Redesigning a small binder against a Uma2-family endonuclease

Target, a Uma2-family endonuclease from Micromonosporaceae with a restriction endonuclease fold (possibly one domain of it): MRQQRADYTLEDLLTLPDDAPRVELVDGVIQVTPSPTLGHQDISLLLARWLSQHVPTDLRVSQAVGVGLGFNTSRQPDVLLRRAGLPADRSLLRPEDVVLAVEIVSPGTRRIDRFAKPGEYAAAGIRHYWRIEQDPVHVYAYRIGDRIGPGGERQYELVTDSAELIELTEPFDIKLPVAEITP
Starting binder, a 73-residue minibinder: SSLEELRAQVRERLEALDAGRTEQFRGAELTLNARSPSVPPTKNSIDLSSMSAAQARRYLEWFLRIVERRLAR

Folding the sequences together gives this model.
């Protein structure tokens, strides 16, 4: 049983100092984001660079920026695509401003991240979601589909996956050689 | 631990900063949630010894405010 009095809210995180450790909020519980491995950081950097070189002018790439997913939940995707033109002092995004959320999964880590996070992003209406596995680097690209889950929730559908080449027409025309994001 | 215990831990660290006594930060992790949530302990605490005094003060003051907001409810 969750204790509602002890639950933190998204509002509480809005005043987090700029130099504070990165945190997520999951159903009212603050969770510190652990330092990523070098492999995780290398993939994240290479992907963000590649995306930044290819996105249309109405989109921008951000890394490790929080997205408010509800009253008491926020997540920080490893890489994301957002609408351009947002205020530069914005440090927490609304889901309607996020076009793609990317999560880079560490080898041998918990499989819960493979299911809980995509569900949260889909429920928030973020149209595109990528899961990137390591060792070897393998990209799984999803988008919101027409299917509705048992509780009426929107669900992601796999569009394509590859360890070699990702070709997509959404969120923009993408021809990503996976070698370009492989350290 | 309870919200009251968490508030006391935060106030103790702020008092140590005011007094110039930072030896209490060595190996001292600050627990972030009042109950033991279903998360690893390493996600439920923060290491103040890795922060400058100014950084630690800003963080502790923020954290005290949100804990006190919860206690007022």
């Amino acid at each position: 049983m969750r204790q509602q009095r002890a639950d933190y809210t998204l509002e509480d995180l809005l005043t987090l100092p700029d130099d504070a450790p990165r945190v997520e909020l999951v159903d009212g519980v603050i969770q510190v984001t652990p330092s990523p491995t070098l492999g995780h950081q290398d993939i994240s950097l290479l992907l963000a660079r590649w995306l930044s070189q290819h996105v249309p002018t109405d989109l921008r790439v951000s890394q490790a920026v929080g997205v408010g997913l509800g009253f008491n939940t926020s997540r920080q995707p490893d890489v994301l695509l957002r609408r351009a033109g947002l205020p530069a002092d914005r440090s927490l995004l609304r889901p309607e401003d996020v076009v793609l959320a990317v999560e880079i999964v560490s080898p041998g880590t918990r499989r819960i991240d493979r299911f809980a996070k995509p569900g949260e992003y889909a429920a928030a209406g973020i149209r595109h979601y990528w899961r990137i596995e390591q060792d070897p680097v393998h990209v799984y690209a999803y988008r919101i589909g027409d299917r509705i889950g048992p509780g009426g929730e929107r669900q992601y559908e796999l569009v394509t996956d590859s360890a070699e080449l990702i070709e997509l027409t959404e969120p923009f025309d993408i021809k990503l050689p996976v070698a370009e994001i492989t350290p | 631990s309870s919200l009251e215990e968490l508030r006391a831990q935060v106030r103790e660290r702020l008092e140590a900063l005011d007094a110039g006594r930072t030896e209490q930060f060595r190996g001292a992790e600050l627990t972030l949630n009042a109950r033991s949530p279903s998360v690893p302990p390493t996600k439920n605490s923060i290491d103040l010894s890795s922060m400058s005094a100014a950084q630690a003060r800003r963080y502790l003051e923020w954290f005290l405010r949100i804990v006190e907001r919860r206690l007022a409810r």

The site on the target combines three kinds of surface. A loop and helix offer acidic Asp12 and Asp19 beside greasy Leu16, Pro17, Ala20 and Pro21. A strand, Val29 to Val32, exposes its edge. The loop from Arg5 to Tyr8 lies near both ends of the binder chain. In the starting design, the binder's second helix does most of the work: Arg58 pairs with the target's Asp19, Arg69 and Arg70 pair with Asp12, and Tyr59, Trp62 and Ile66 supply nonpolar contact. The binder's long loop, including Asn33, Pro37 and Lys43, runs along the strand.

Both the structures and the binding effects here are computed, the effects by scoring modelled interfaces, and nothing is measured. Each mutant is compared with the working design, which at first is the starting binder.

Problem: Suppose someone swaps in p.Leu3Glu + p.Gln55Asn. Leu3 is on the binder's first helix, and Gln55 is on its second. Is that an upgrade for binding?
Solution: No, a predicted downgrade, so the working design stays as it is. Leu3 rests on the target's Arg5 and Ala6, while Glu3 keeps only a faint contact with Arg5. Gln55 bonds to the backbone of Asp19 and lies against it; the shorter Asn55 keeps a hydrogen bond to Asp19 but loses the packing. Lost nonpolar contact probably matters, though the pair can't be separated.

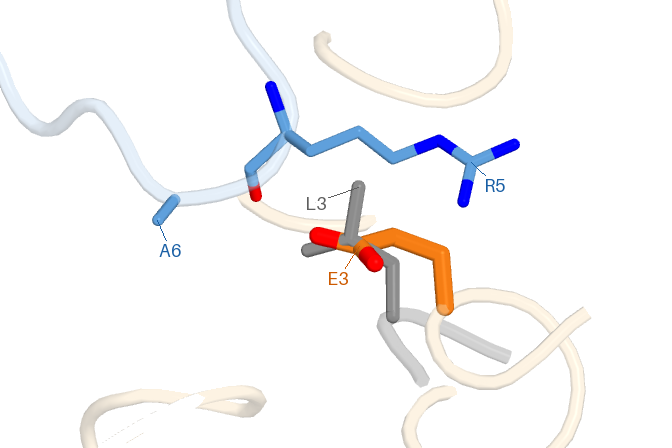
Close-up of p.Leu3Glu with the target's Arg5 and Ala6; the old side chain is gray, the new one orange and the target blue. The close-ups each come from a single predicted structure, whose polar contacts are dashed; the description keeps to bonds found in a majority of the models.

Problem: Is p.Arg35Gly + p.Ile66Leu + p.Arg73Thr bad news for binding? Arg35 is in the binder's long loop, Ile66 on helix 2 and Arg73 at the chain's end.
Solution: It is neutral news by prediction, and none of the three is kept. Leu66 touches the target's Tyr8 and Asp12 just as Ile66 does, as might be expected of two nonpolar side chains of equal size. Arg35 and Arg73 have little or no contact to lose at this stage.

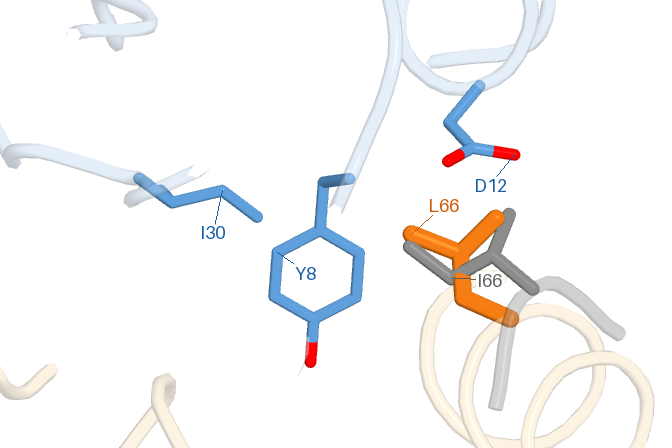
Close-up of p.Ile66Leu with the target's Tyr8, Asp12 and Ile30.

Problem: Does p.Ser36Thr + p.Gln55Arg weaken or strengthen binding to the target? Residue 36 is in the long loop, and residue 55 faces the target's Asp19.
Solution: It strengthens it, according to the model, and both mutations enter the working design. Arg55 forms a salt bridge with the target's Asp19, where Gln55 had a hydrogen bond to that residue's backbone. Thr36 only grazes Val29. Opposite charges make Arg55 a plausible contributor, but the binder's Tyr59 also gains contacts with Pro17 and Asp19, so the credit stays shared.

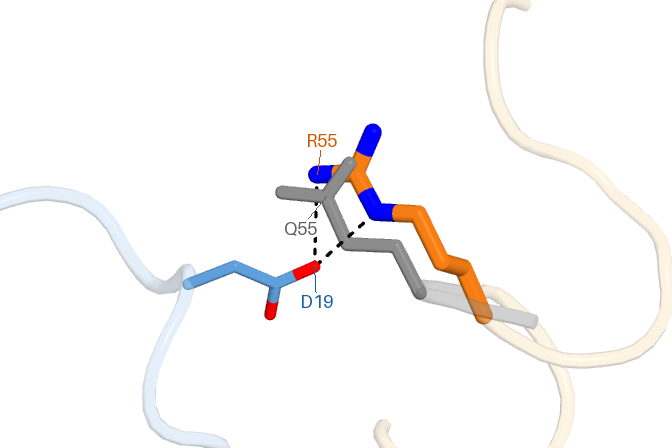
Close-up of p.Gln55Arg with the target's Asp19.

Problem: Summarise the binding consequence of p.Glu29Arg + p.Lys43Arg + p.Tyr59Phe for the target. Residues 29 and 43 are in loops, and residue 59 is on helix 2.
Solution: Enhanced predicted binding; all three mutations are carried forward. Arg43 keeps the backbone pairing with the target's Val32 and the packing on Pro34. Its side chain adds a hydrogen bond to Val32's backbone and a salt bridge with Asp113, despite sitting close to the like-charged Arg75. Phe59 gives up Tyr59's hydrogen bonds to Asp19 and Ala20 and lies on Ala20 and Pro21. Residue 29 touches nothing. The whole pose shifts, so no single mutation can claim the gain.

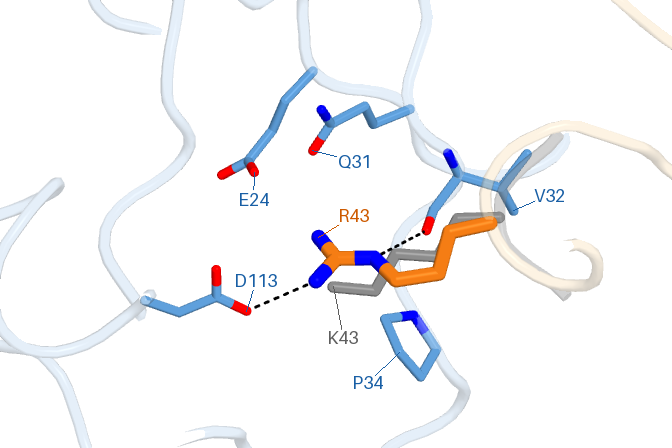
Close-up of p.Lys43Arg with the target's Glu24, Gln31, Val32, Pro34 and Asp113.

Problem: Suppose someone swaps in p.Ala34Ser + p.Pro37Tyr + p.Phe59Glu. The first two are in the loop along the target's strand, and the third replaces the ring on Ala20 and Pro21. Would that be an upgrade?
Solution: No, a large predicted downgrade, and the working design is unchanged. The model can no longer place this mutant reliably, so its new contacts can't be read. One likely factor is Glu59, which would put a negative charge on a nonpolar patch beside the target's acidic Asp19, but the three mutations are not tested apart.

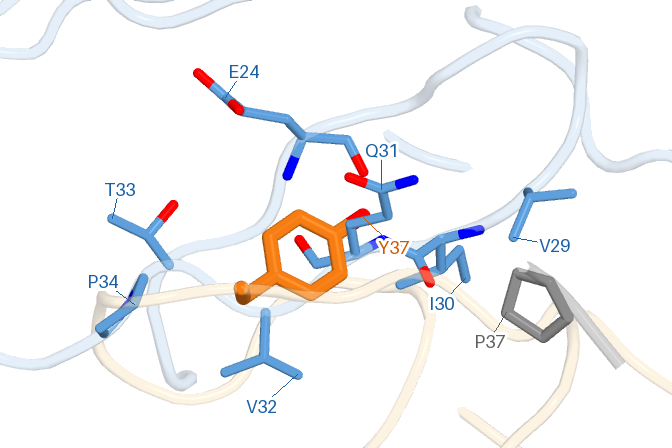
Close-up of p.Pro37Tyr, laid onto the earlier design's pose, with the target's Glu24 and Val29 to Pro34.

Problem: Is p.Arg58Met + p.Ile66Val bad news for binding? Both residues are on helix 2, with Arg58 over the target's Pro17 and Asp19.
Solution: Yes, predicted binding suffers, and neither mutation is kept. Met58 still packs on Pro17 but can't form Arg58's salt bridge with Asp19. Val66 keeps Ile66's contacts with Tyr8 and Asp12. The lost charge pair is the likelier cause, though the smaller Val66 may contribute.

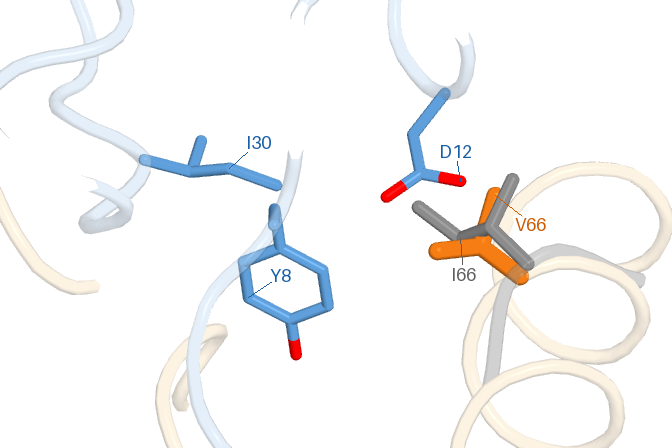
Close-up of p.Ile66Val with the target's Tyr8, Asp12 and Ile30.

Problem: Does p.Thr36Ser + p.Phe59Tyr weaken or strengthen binding? Both mutations restore residues of the starting binder.
Solution: It weakens it, by prediction, so Thr36 and Phe59 stay. Tyr59 regains hydrogen bonds to the target's Asp19 and Ala20, yet the pose shifts and the binder's Asn33 loses its packing on Val29 and Ile30. Perhaps the added polar bonds do not repay that lost contact. Ser36 changes too, so the blame is shared.

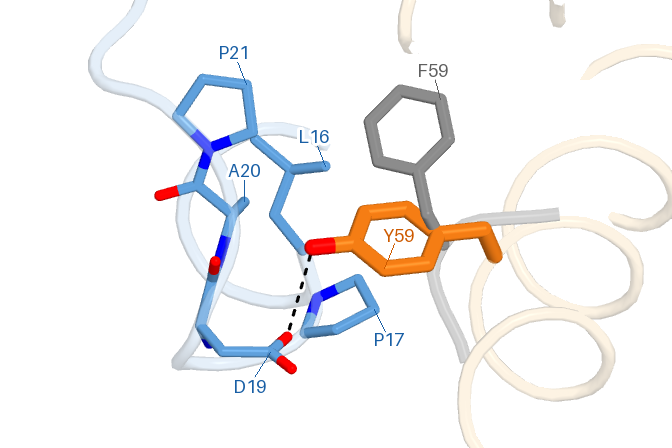
Close-up of p.Phe59Tyr with the target's Leu16, Pro17, Asp19, Ala20 and Pro21.

Problem: Summarise the binding consequence of p.Leu71Phe + p.Arg73Gln, two mutations near the end of the binder, by the target's Arg5 loop.
Solution: Predicted binding is essentially unaltered, and the working design stands. Leu71's backbone hydrogen bond to Arg5 disappears, and Arg73's slight contacts go with it. Meanwhile the neighbouring Arg70 picks up contacts with Ala6 and the backbone of Asp7, which may balance the account.

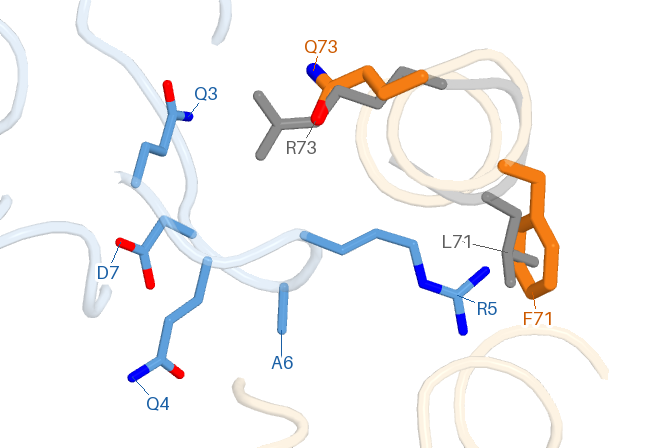
Close-up of p.Leu71Phe and p.Arg73Gln with the target's Gln3 to Asp7.

Problem: Suppose someone swaps in p.Arg69Lys + p.Arg73Gln, with Arg69 on helix 2 facing the target's Asp12. Is that an upgrade?
Solution: No, more of a wash in the predictions, and neither is adopted. Lys69 keeps the salt bridge with Asp12 and adds one with Glu11. Either basic side chain seems able to serve this acidic spot, and Gln73 gives up only slight contact.

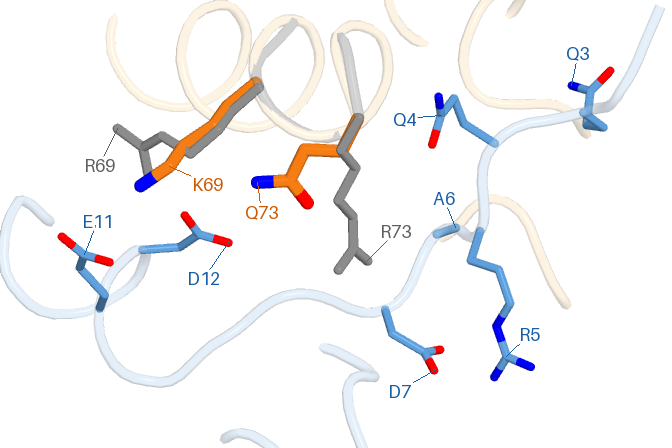
Close-up of p.Arg69Lys and p.Arg73Gln with the target's Gln3 to Asp7, Glu11 and Asp12.

Problem: Is p.Phe59Leu + p.Ala72Gly bad news for binding? One mutation is at the ring over Ala20 and Pro21, the other near the end of helix 2.
Solution: Yes, binding is expected to drop, so Phe59 and Ala72 remain. Leu59 makes only light contact with the target's Leu16, Pro17, Ala20 and Pro21. Elsewhere, Asn33 loses its packing on the strand and Arg35 its salt bridge with Asp7. A flat aromatic ring may suit this patch better than a branched chain, though Gly72 could also play a part.

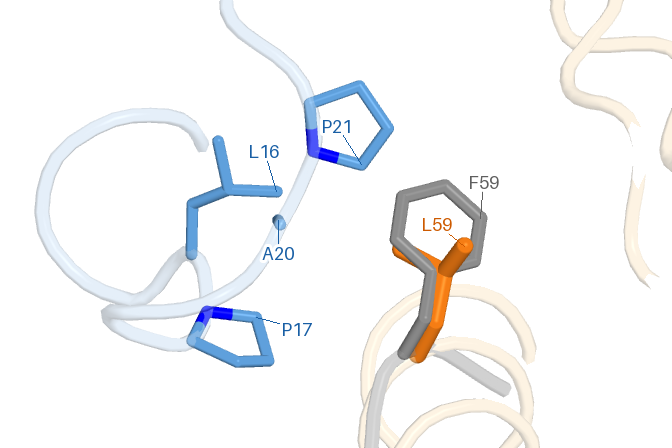
Close-up of p.Phe59Leu with the target's Leu16, Pro17, Ala20 and Pro21.

Problem: Does p.Pro37Ala + p.Pro41Asp weaken or strengthen binding? Both prolines are in the binder's long loop.
Solution: Neither; the prediction holds steady, and the prolines stay. Ala37 still packs on the target's Val29, so a small nonpolar residue appears to be enough there. Residue 41 has no steady contact before or after.

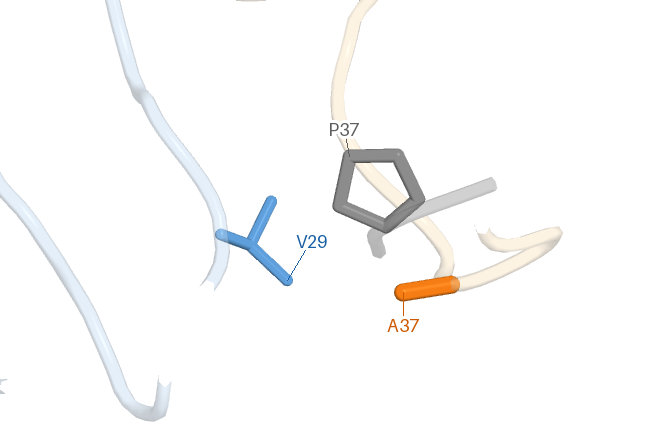
Close-up of p.Pro37Ala with the target's Val29.

Problem: Summarise the binding consequence of p.Leu6Ile + p.Leu71Ile, one mutation on each helix of the binder.
Solution: Predicted binding is about the same, and the working design does not change. Ile71 keeps the hydrogen bond to the target's Arg5, which comes from the binder's backbone and so need not depend on the side chain. Residue 6 loses only a faint touch on Tyr8.

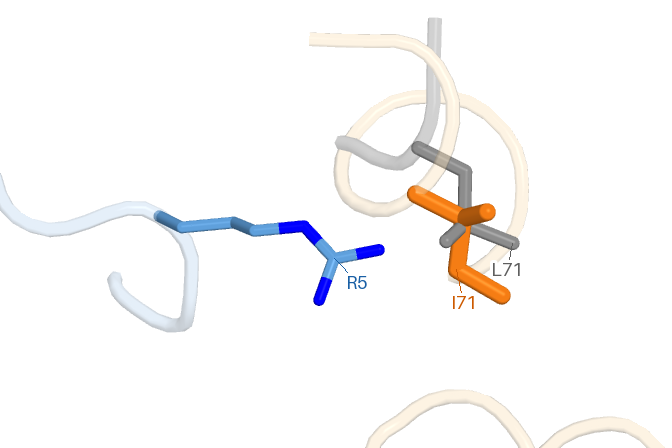
Close-up of p.Leu71Ile with the target's Arg5.

Problem: Suppose someone swaps in p.Thr31Pro + p.Arg69Lys, the first in the loop and the second on helix 2. Would binding improve?
Solution: No, the model sees little difference, and both are left out. Lys69 again holds the salt bridge with the target's Asp12, as its positive charge would allow. Residue 31 makes no steady contact in either form.

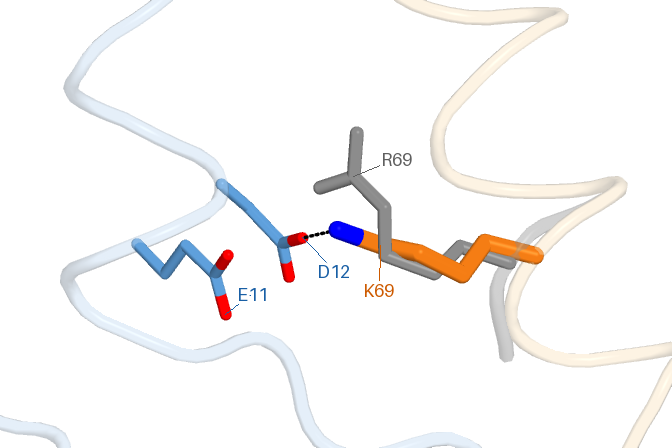
Close-up of p.Arg69Lys with the target's Glu11 and Asp12.

Problem: Is p.Arg55Gln + p.Leu71Ile bad news for binding? The first mutation restores the starting residue opposite the target's Asp19.
Solution: It is neutral news in the computed comparison, and Arg55 stays. In the current pose, Arg55 bonds to Asp19's backbone and packs on it, and Gln55 does the same. That probably explains the tie, and it leaves the worth of Arg55 itself in doubt.

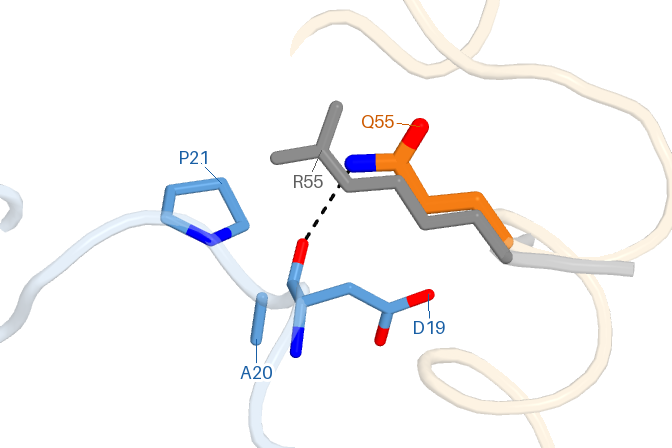
Close-up of p.Arg55Gln with the target's Asp19, Ala20 and Pro21.

Problem: Does p.Arg58Gln + p.Phe63Tyr + p.Leu71Ala, all on helix 2, weaken or strengthen binding?
Solution: It weakens it greatly, by prediction, and the working design stays put. Gln58 packs on the target's Pro17 but loses the salt bridge with Asp19, as an uncharged side chain must. Tyr63 still only brushes Tyr8, and Ala71 loses the link to Arg5. The binder's loop also drops contacts with Tyr8, Ile30 and Asp7. The missing charge at 58 is a reasonable suspect, not a proven one.

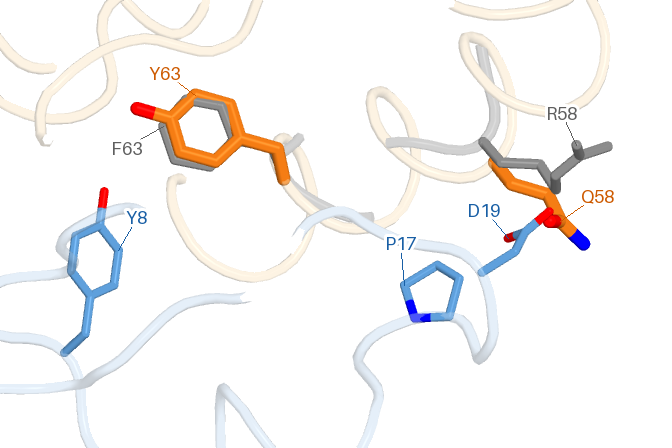
Close-up of p.Arg58Gln and p.Phe63Tyr with the target's Tyr8, Pro17 and Asp19.

The best design overall is therefore the starting binder plus p.Glu29Arg + p.Ser36Thr + p.Lys43Arg + p.Gln55Arg + p.Tyr59Phe, predicted to bind far better than the start: SSLEELRAQVRERLEALDAGRTEQFRGARLTLNARTPSVPPTRNSIDLSSMSAARARRFLEWFLRIVERRLAR

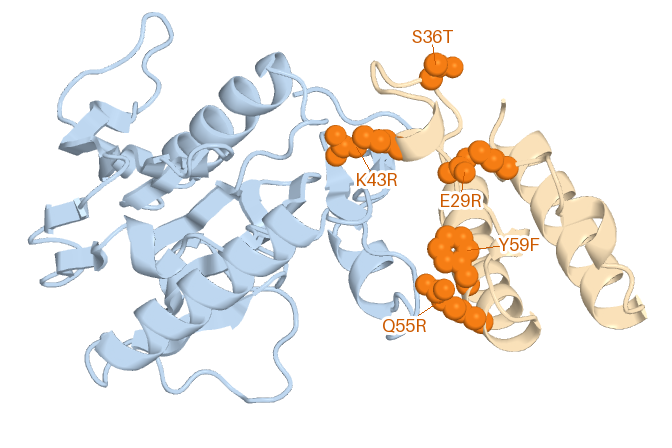
The whole final complex, with the target pale blue, the binder pale orange and the side chains that differ from the start shown as orange spheres.

What does this target want from a binder? The predictions favor a helix with positive charge facing its acidic residues. Arg58 pairs with Asp19, and both mutants that lose this charge fare worse, though never as single changes. At 69, facing Asp12, Arg and Lys serve equally well. At 55, Arg and Gln come out level in the final pose, while the shorter Asn appears only in a losing pair.

Between those charges, the predictions favor an aromatic, nonpolar residue at 59, over Ala20 and Pro21. Phe is in the best design, while Tyr, Leu and Glu all appear in weaker mutants, Glu in one of the weakest. At 66, facing Tyr8 and Asp12, Ile and Leu are interchangeable, and Val is less certain.

Along the strand, Arg43 is favored for its reach to Val32 and Asp113, though it arrives with other changes. Position 37 accepts Pro or Ala, whereas Tyr is seen only in a mutant that fails badly in the model. Position 71 tolerates several nonpolar side chains. The things to avoid are acidic residues on the greasy patch, the loss of positive charge opposite Asp19, and the assumption that extra hydrogen bonds always help: Tyr59 makes more of them than Phe59, in a mutant predicted to bind less well.